Mutating a minibinder against a Sphingomonas DUF1311 protein

The target, a DUF1311 domain-containing protein from Sphingomonas, had this sequence: MMRQKLALIFCGSMLLHSPTLAQAVPEGMQKEASGASDICGVVGQNALAIREKLRADPTIDEEPSGSSRFETYFSKVETIQWTVTTKADAAYPAVTCVHLFESGGGTDMNRQMRCDASQNACDSLFLEFQAHDEQIKRQLRGG

The starting design was an 88-residue minibinder: MSNFNIDGNLPEGQAEIEDAIQIIQIIVFALVNPGKRSEELIKRIEKLLKFTKKILEKYGDILDEKQKKILEKAIKELEEKLEELRKK

Predicted structure:
């Protein structure tokens, strides 16, 4: 990347964010935003609105979930899977999706999440799915 | 953390079994898409099919109906894809 001409701002400006501000900001969850979220192409004002759109979309099927904590939805047209928390999960309501695609000789995964629960519950849910994604990538690589 | 591996180690305990079932469902979804034929894909499907059958065989008495449906559907889809890939 040829950033020599852009370097002028430039560490200083970004570093105006302090470690204290970083701790005050949710870790990348959309909890702070009250506006619409786009979760793998499904747009809604909150997790429950996204759930209703998933259920109404004829290109998306709900399948059984092996856990009472979740509902699971699968696209008929893309390799996209959505998980919606139920009231049995501490991070209710939340929706997360994963898009699986081939890149560079392997399977890559892109995950997005909208979580309207407490920050602690949302953080735990995010970490759980991050670990699941790493496990899936390991299994798809053969070990 | 789950310690199971499709190549051998089965999940142990309720939490790992639930994780394995969830992961199998997603991996099957990824593997059975229409696409190019390859010998590597056949081997991945064969391994996953064996792993899934072992979970159902070992834990079938403690799985609930939704979990059994997921595994049975996964087996069916993997077998159908395998038949498709082996056809000339």
């Amino acid at each position: 990347m040829m950033r020599q001409k852009l370097a002028l701002i430039f560490c200083g400006s970004m570093l105006l964010h302090s470690p204290t501000l970083a701790q005050a900001v949710p870790e990348g969850m959309q909890k702070e935003a009250s506006g619409a979220s786009d979760i793998c192409g499904v747009v809604g004002q909150n997790a429950l609105a996204i759930r209703e759109k998933l259920r109404a979309d004829p290109t998306i099927d709900e399948e059984p979930s092996g856990s009472s904590r979740f509902e699971t939805y699968f696209s008929k047209v893309e390799t996209i899977q959505w998980t919606v928390t139920t009231k049995a999960d501490a991070a209710y309501p939340a929706v997360t999706c994963v898009h699986l695609f081939e890149s560079g000789g392997g399977t890559d995964m892109n995950r997005q999440m909208r979580c309207d629960a407490s920050q602690n519950a949302c953080d735990s849910l995010f970490l759980e799915f991050q670990a699941h994604d790493e496990q899936i990538k390991r299994q798809l690589r053969g070990g | 953390m789950s310690n199971f591996n499709i190549d051998g180690n089965l999940p142990e305990g309720q939490a790992e079994i639930e994780d394995a079932i969830q992961i199998i469902q997603i991996i099957v979804f990824a593997l059975v898409n229409p696409g190019k034929r390859s010998e590597e894909l056949i081997k991945r499907i064969e391994k996953l099919l064996k792993f899934t059958k072992k979970i159902l065989e070992k834990y079938g008495d403690i799985l609930d109906e939704k979990q059994k449906k997921i595994l049975e559907k996964a087996i069916k889809e993997l077998e159908e894809k395998l038949e498709e890939l082996r056809k000339k």

The site spanned a target helix carrying His132, Gln135, Ile136, Gln139 and Leu140, strands carrying Phe74, Thr79 and Leu100, and a loop at Pro64 to Gly66. The binder's first helix lay across the helix and strands, its N-terminal loop and second helix met the Gln135 to Leu140 stretch, and its third helix rested on the Pro64 loop.

All structures and binding effects here are model predictions, and experiments might show otherwise. Each round mutated the parent, the best design so far, and was compared with it. Mutated residues always belong to the binder, and their contact partners to the target.

Round 1 made N5Q in the N-terminal loop, where Asn5 grazed Gln139. The mutation was predicted to be harmless but no help, and the parent was kept. Gln5 brushed Arg138 instead, apparently trading one marginal contact for another.

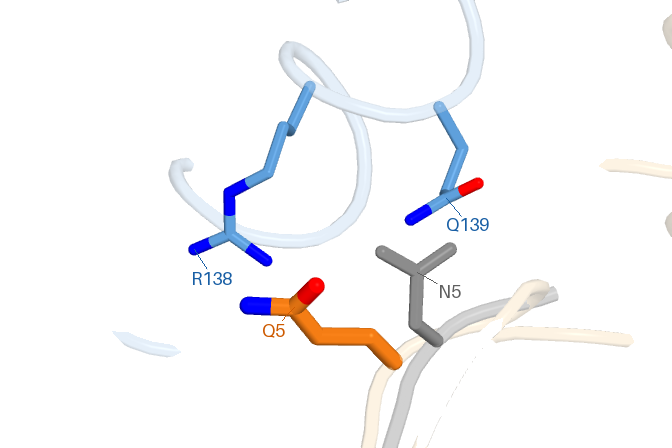
N5Q near target Arg138 and Gln139, with the old side chain gray, the new one orange and target residues blue. Dashes in these pictures mark polar contacts in a single prediction; the text goes by what most predictions agree on, which may be fewer bonds.

Round 2 combined F4L/I27V/F29W. Phe4 lay against Gln135 and hydrogen-bonded to it through the backbone. In the first helix, Ile27 touched Ile136 and Gln139, while Phe29 covered Phe74, Thr79 and Ile80. The variant scored below the parent. Leu4 made backbone hydrogen bonds to Gln135 and Gln139, Val27 kept the old partners, and Trp29 also reached Gln81 and Leu100. However, binder Ile23 lost Ile136, Ile26 exchanged Leu100 for Phe74, and Asn33 lost its hydrogen bond to Thr79. The bulkier ring or the smaller valine may have unsettled the helix's fit.

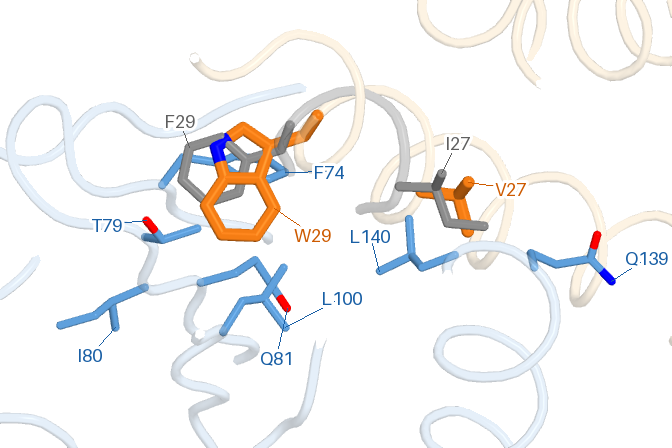
F29W and I27V with target Phe74, Thr79, Leu100, Gln139 and Leu140.

In round 3, F4A/I6T/Q25R replaced Phe4 beside Gln135, Ile6 against Gln139, and Gln25, a first-helix residue that touched Phe74 and hydrogen-bonded to the Pro64 backbone. Predicted affinity fell. Ala4 only skimmed the target, Thr6 made a backbone hydrogen bond to Gln139, and Arg25 stayed on Phe74 while forming a salt bridge with Glu63. That charge pair, perhaps weakened by water, seemingly did not repay the lost packing and the bond to Pro64.

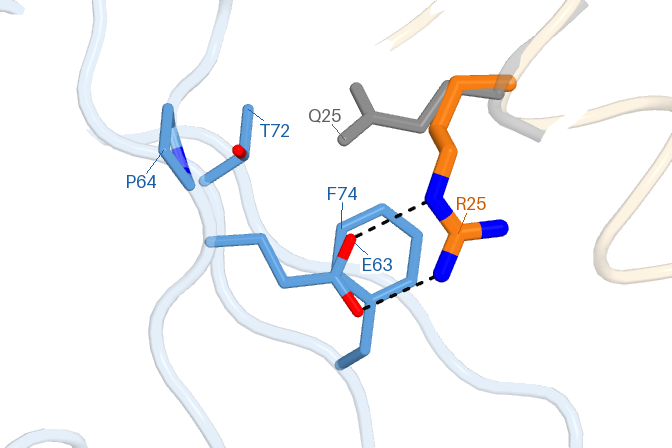
Q25R with target Glu63, Pro64, Thr72 and Phe74.

Round 4 tested F4L alone, removing the ring that lay on Gln135. The design scored level with the parent, which stayed. Leu4 had no lasting target contact, so the ring probably contributed little. This pointed toward I27V or F29W as the problem in round 2.

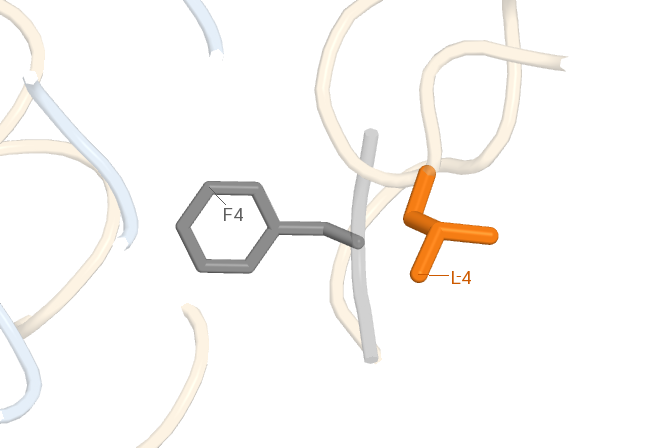
F4L, with the old binder overlaid on the new pose and no target residue near enough to draw.

Round 5 used N5D to put a negative charge where Asn5 grazed Gln139. Predicted binding was essentially unchanged, and the mutation was not adopted. Asp5 hydrogen-bonded to Gln139, but such a bond at an interface's edge may merely replace one to water.

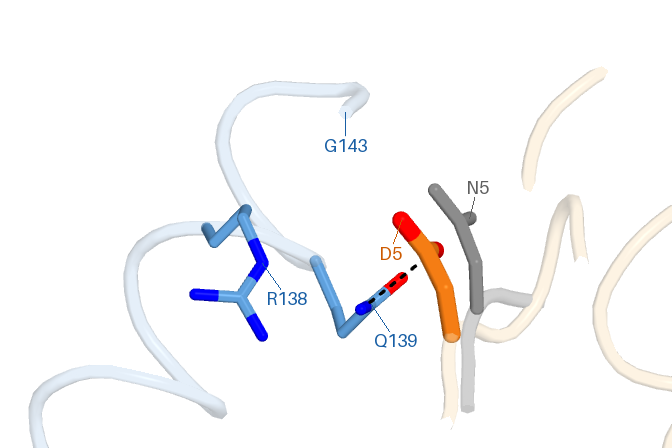
N5D with target Arg138, Gln139 and Gly143.

F4R, in round 6, swapped the ring on Gln135 for a long, positive side chain. It was predicted neither to strengthen nor to weaken binding, and Phe4 remained. Like leucine, arginine made no persistent contact, again suggesting that this position bore little load.

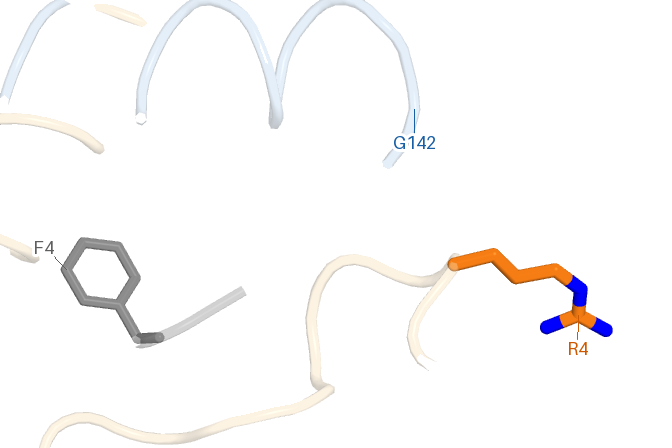
F4R near target Gly142, with the old binder overlaid on the new pose.

Round 7 moved to the third helix with I70Y, where Ile70 sat against Pro64 and Ser65. This design was predicted to bind worse. Tyr70 made only glancing contact with Pro64, so the large, flat ring probably could not settle against the loop as the compact isoleucine had.

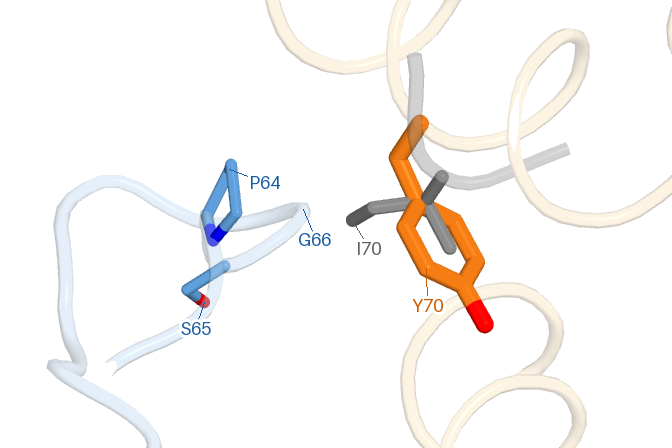
I70Y with target Pro64, Ser65 and Gly66.

One helical turn away, round 8 made K66Y at a lysine that leaned on Pro64. The variant scored about the same as the parent and was set aside. Tyr66 also leaned on Pro64, suggesting that either a ring or lysine's hydrocarbon stem could supply this contact.

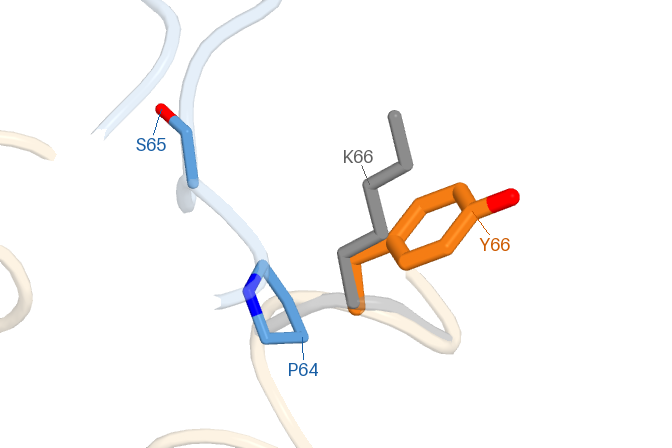
K66Y with target Pro64 and Ser65.

In round 9, Q22S shortened a first-helix residue that hydrogen-bonded to His132. Predicted affinity held steady, leaving the parent in place. Ser22 preserved the bond, which may explain the tolerance. Binder Asp19 was no longer close to the like-charged target Glu128, but this brought no evident benefit.

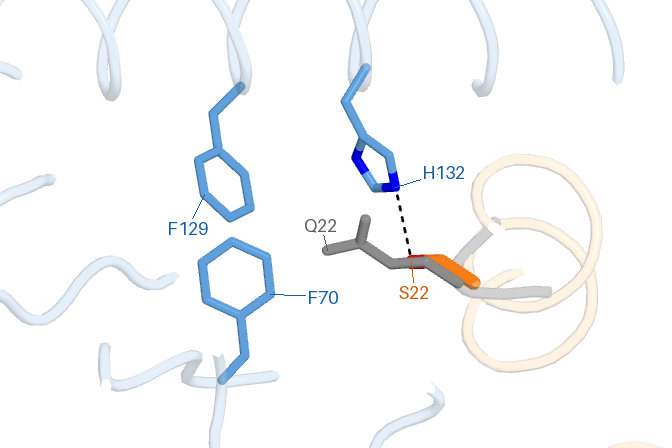
Q22S with target Phe70, Phe129 and His132.

Round 10 combined Q22M/I27L/R44K. Gln22 bonded to His132, Ile27 touched Ile136 and Gln139, and Arg44, in the second helix, hydrogen-bonded to the Leu140 backbone. The design scored far above the parent and replaced it. Met22 gave up the hydrogen bond and nestled against target Phe70 and Phe129, Leu27 added Leu140 to the old partners, and Lys44 kept the backbone bond. Binder Gln25 lost Phe74 and Ile26 lost Leu100. Methionine's flexible, nonpolar chain suits aromatic surfaces, and leucine branches farther from the backbone than isoleucine. Better hydrophobic burial was thus the likely reason, although no single mutation could be credited.

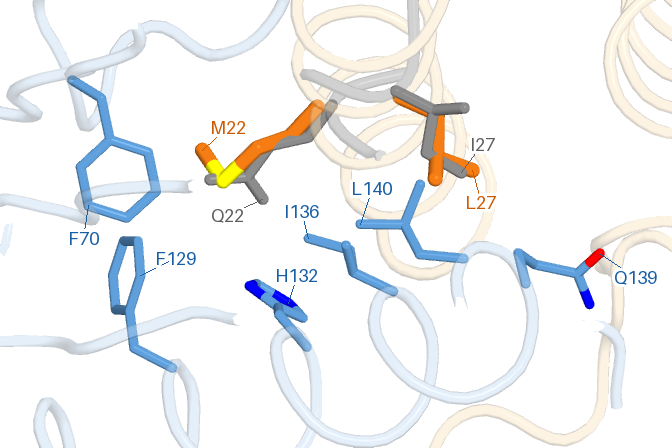
I27L and Q22M with target Phe70, Phe129, His132, Ile136, Gln139 and Leu140.

Round 11 applied I6T/L27I/K44E to this new parent, in which Ile6 lay on Gln139, Leu27 touched Ile136, Gln139 and Leu140, and Lys44 bonded to the Leu140 backbone. Together they were predicted to weaken binding. Thr6 stayed on Gln139 and hydrogen-bonded to it, but Ile27 no longer reached Leu140. Glu44, which cannot donate a hydrogen bond to a backbone carbonyl, only brushed Gln139 and Arg141. Either loss around Leu140 could have mattered.

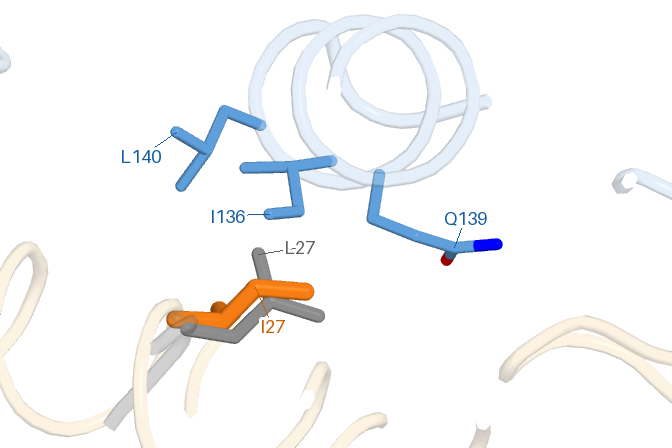
L27I with target Ile136, Gln139 and Leu140.

In round 12, E18N/L27N/L31I altered the first helix. Glu18 touched and hydrogen-bonded to Ser67, Leu27 lay over Ile136, Gln139 and Leu140, and Leu31 also met Leu140. Predicted affinity fell sharply. The complex could not be modelled reliably, leaving the new contacts unknown. Placing polar asparagine against hydrophobic Ile136 and Leu140 was a plausible cause, though the other mutations may have contributed.

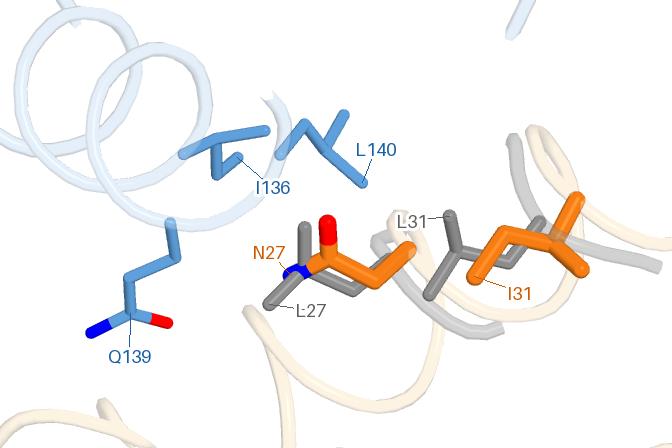
L27N and L31I with target Ile136, Gln139 and Leu140.

Round 13 tried F4M/L27M/L31E, replacing Phe4 on Gln135 and both leucines that met Leu140. The combination was predicted to be harmful. Met4 made backbone hydrogen bonds to Gln135 and Gln139, Met27 retained leucine's partners, and Glu31 still lay against Leu140. Binder Ala30 lost Leu140 and Glu18 lost Ser67, while Gln25 and Ile26 gained contacts on the strands. A carboxylate pressed against leucine sheds water without gaining a charged partner, which may have been the main cost.

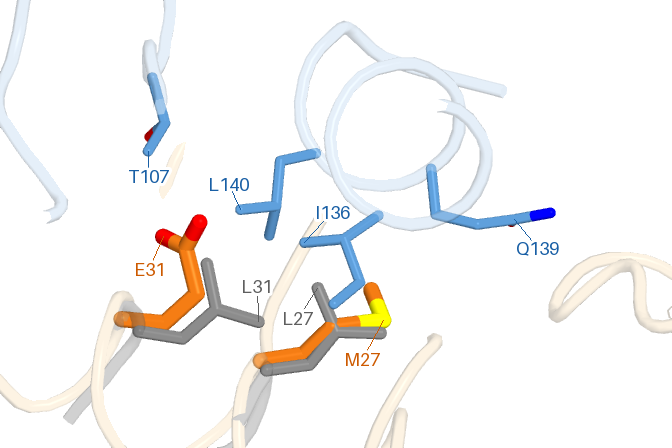
L27M and L31E with target Thr107, Ile136, Gln139 and Leu140.

Round 14 changed all three helices with I26E/K44A/I70Q. Ile26 sat between Gln81 and Ile136, Lys44 bonded to the Leu140 backbone, and Ile70 rested on Pro64 and Ser65. The variant scored far below the parent, and no dependable binding arrangement emerged. A charge at the central position 26 was probably costly, but alanine also removed a hydrogen-bond donor and glutamine made a nonpolar contact polar.

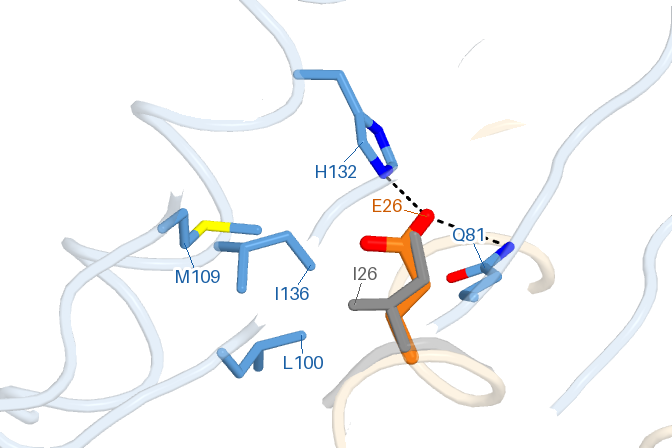
I26E with target Gln81, Leu100, Met109, His132 and Ile136.

Round 15 made F29E alone, at the ring then covering Phe74, Thr79, Ile80 and Gln81. It was predicted to bind much worse. Glu29 retained only Phe74, and binder Lys66 lost Pro64. New hydrogen bonds from the N-terminal loop to Gln135 and Gln139 did not compensate. This single mutation strongly suggested that the strand surface needed a broad, nonpolar partner.

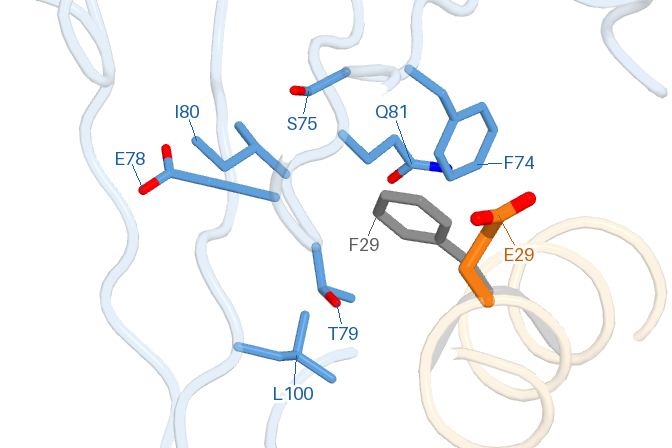
F29E with target Phe74, Thr79, Ile80, Gln81 and Leu100.

In round 16, P34L changed a proline in the loop after the first helix that had no regular target contact. The mutation was predicted to be helpful, and the variant became the parent. Leu34 reached Thr79, Leu100, Phe101 and Glu102, while binder Ile26 and Ala30 also came to rest on Leu100. Leucine probably extended the hydrophobic interface over unused strand surface, and removing proline's backbone constraint may have helped it settle.

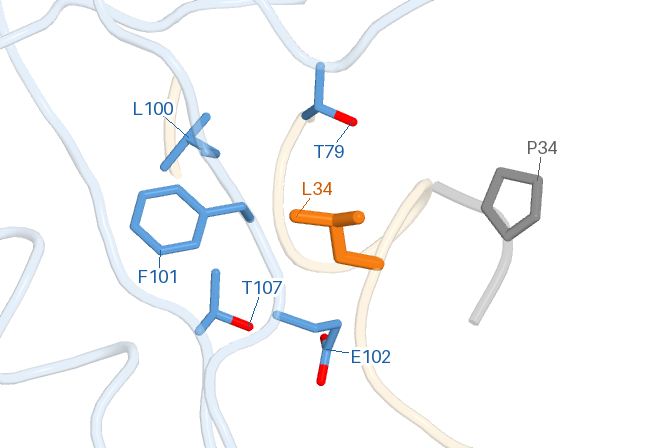
P34L with target Thr79, Leu100, Phe101, Glu102 and Thr107, the old binder overlaid on the new pose.

Round 17 trimmed the residue on Pro64 and Ser65 with I70V. The change was predicted to be harmless, without improving on the parent, and was not kept. Val70 held both partners amid small shifts elsewhere. Compared with tyrosine in round 7, a compact, branched side chain seemed to fit this loop better.

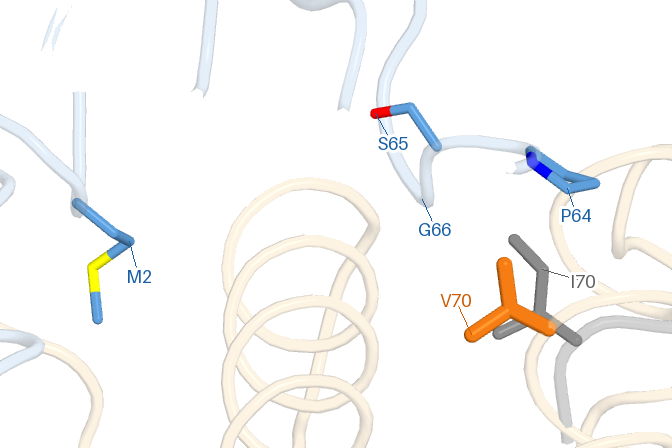
I70V with target Met2, Pro64, Ser65 and Gly66.

The best design was therefore that of round 16, carrying Q22M/I27L/P34L/R44K. It scored far above the starting design, and its interface was predicted with confidence.

Its sequence was: MSNFNIDGNLPEGQAEIEDAIMIIQILVFALVNLGKRSEELIKKIEKLLKFTKKILEKYGDILDEKQKKILEKAIKELEEKLEELRKK

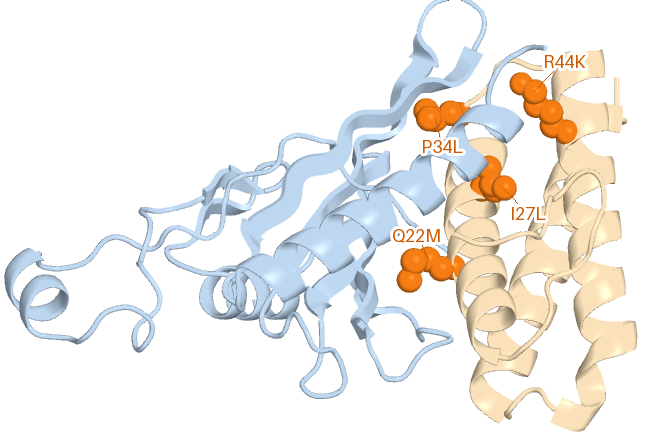
The final complex, with the target pale blue, the binder pale orange and side chains that differ from the start as orange spheres.

For this target, the predictions favored a continuous nonpolar face along the binder's first helix and the loop beyond it. The clearest evidence was for Phe29 on the strands around Phe74 and Thr79, and Leu34 beside Leu100. Mutations made in groups also supported Met22 against target Phe70 and Phe129, Ile26 against Ile136, and leucines at 27 and 31 around Leu140. At the margins, the predictions favored a hydrogen-bond donor such as lysine at 44 for the Leu140 backbone and a compact aliphatic residue at 70 for Pro64 and Ser65. Binder positions 4, 5 and 66 tolerated the single changes tried, without gain. The choices to avoid were tyrosine at 70, glutamate at 29 and, less certainly, tryptophan at 29 or polar and charged residues at 26, 27 and 31. New hydrogen bonds or salt bridges at the rim were not predicted to make up for lost hydrophobic packing.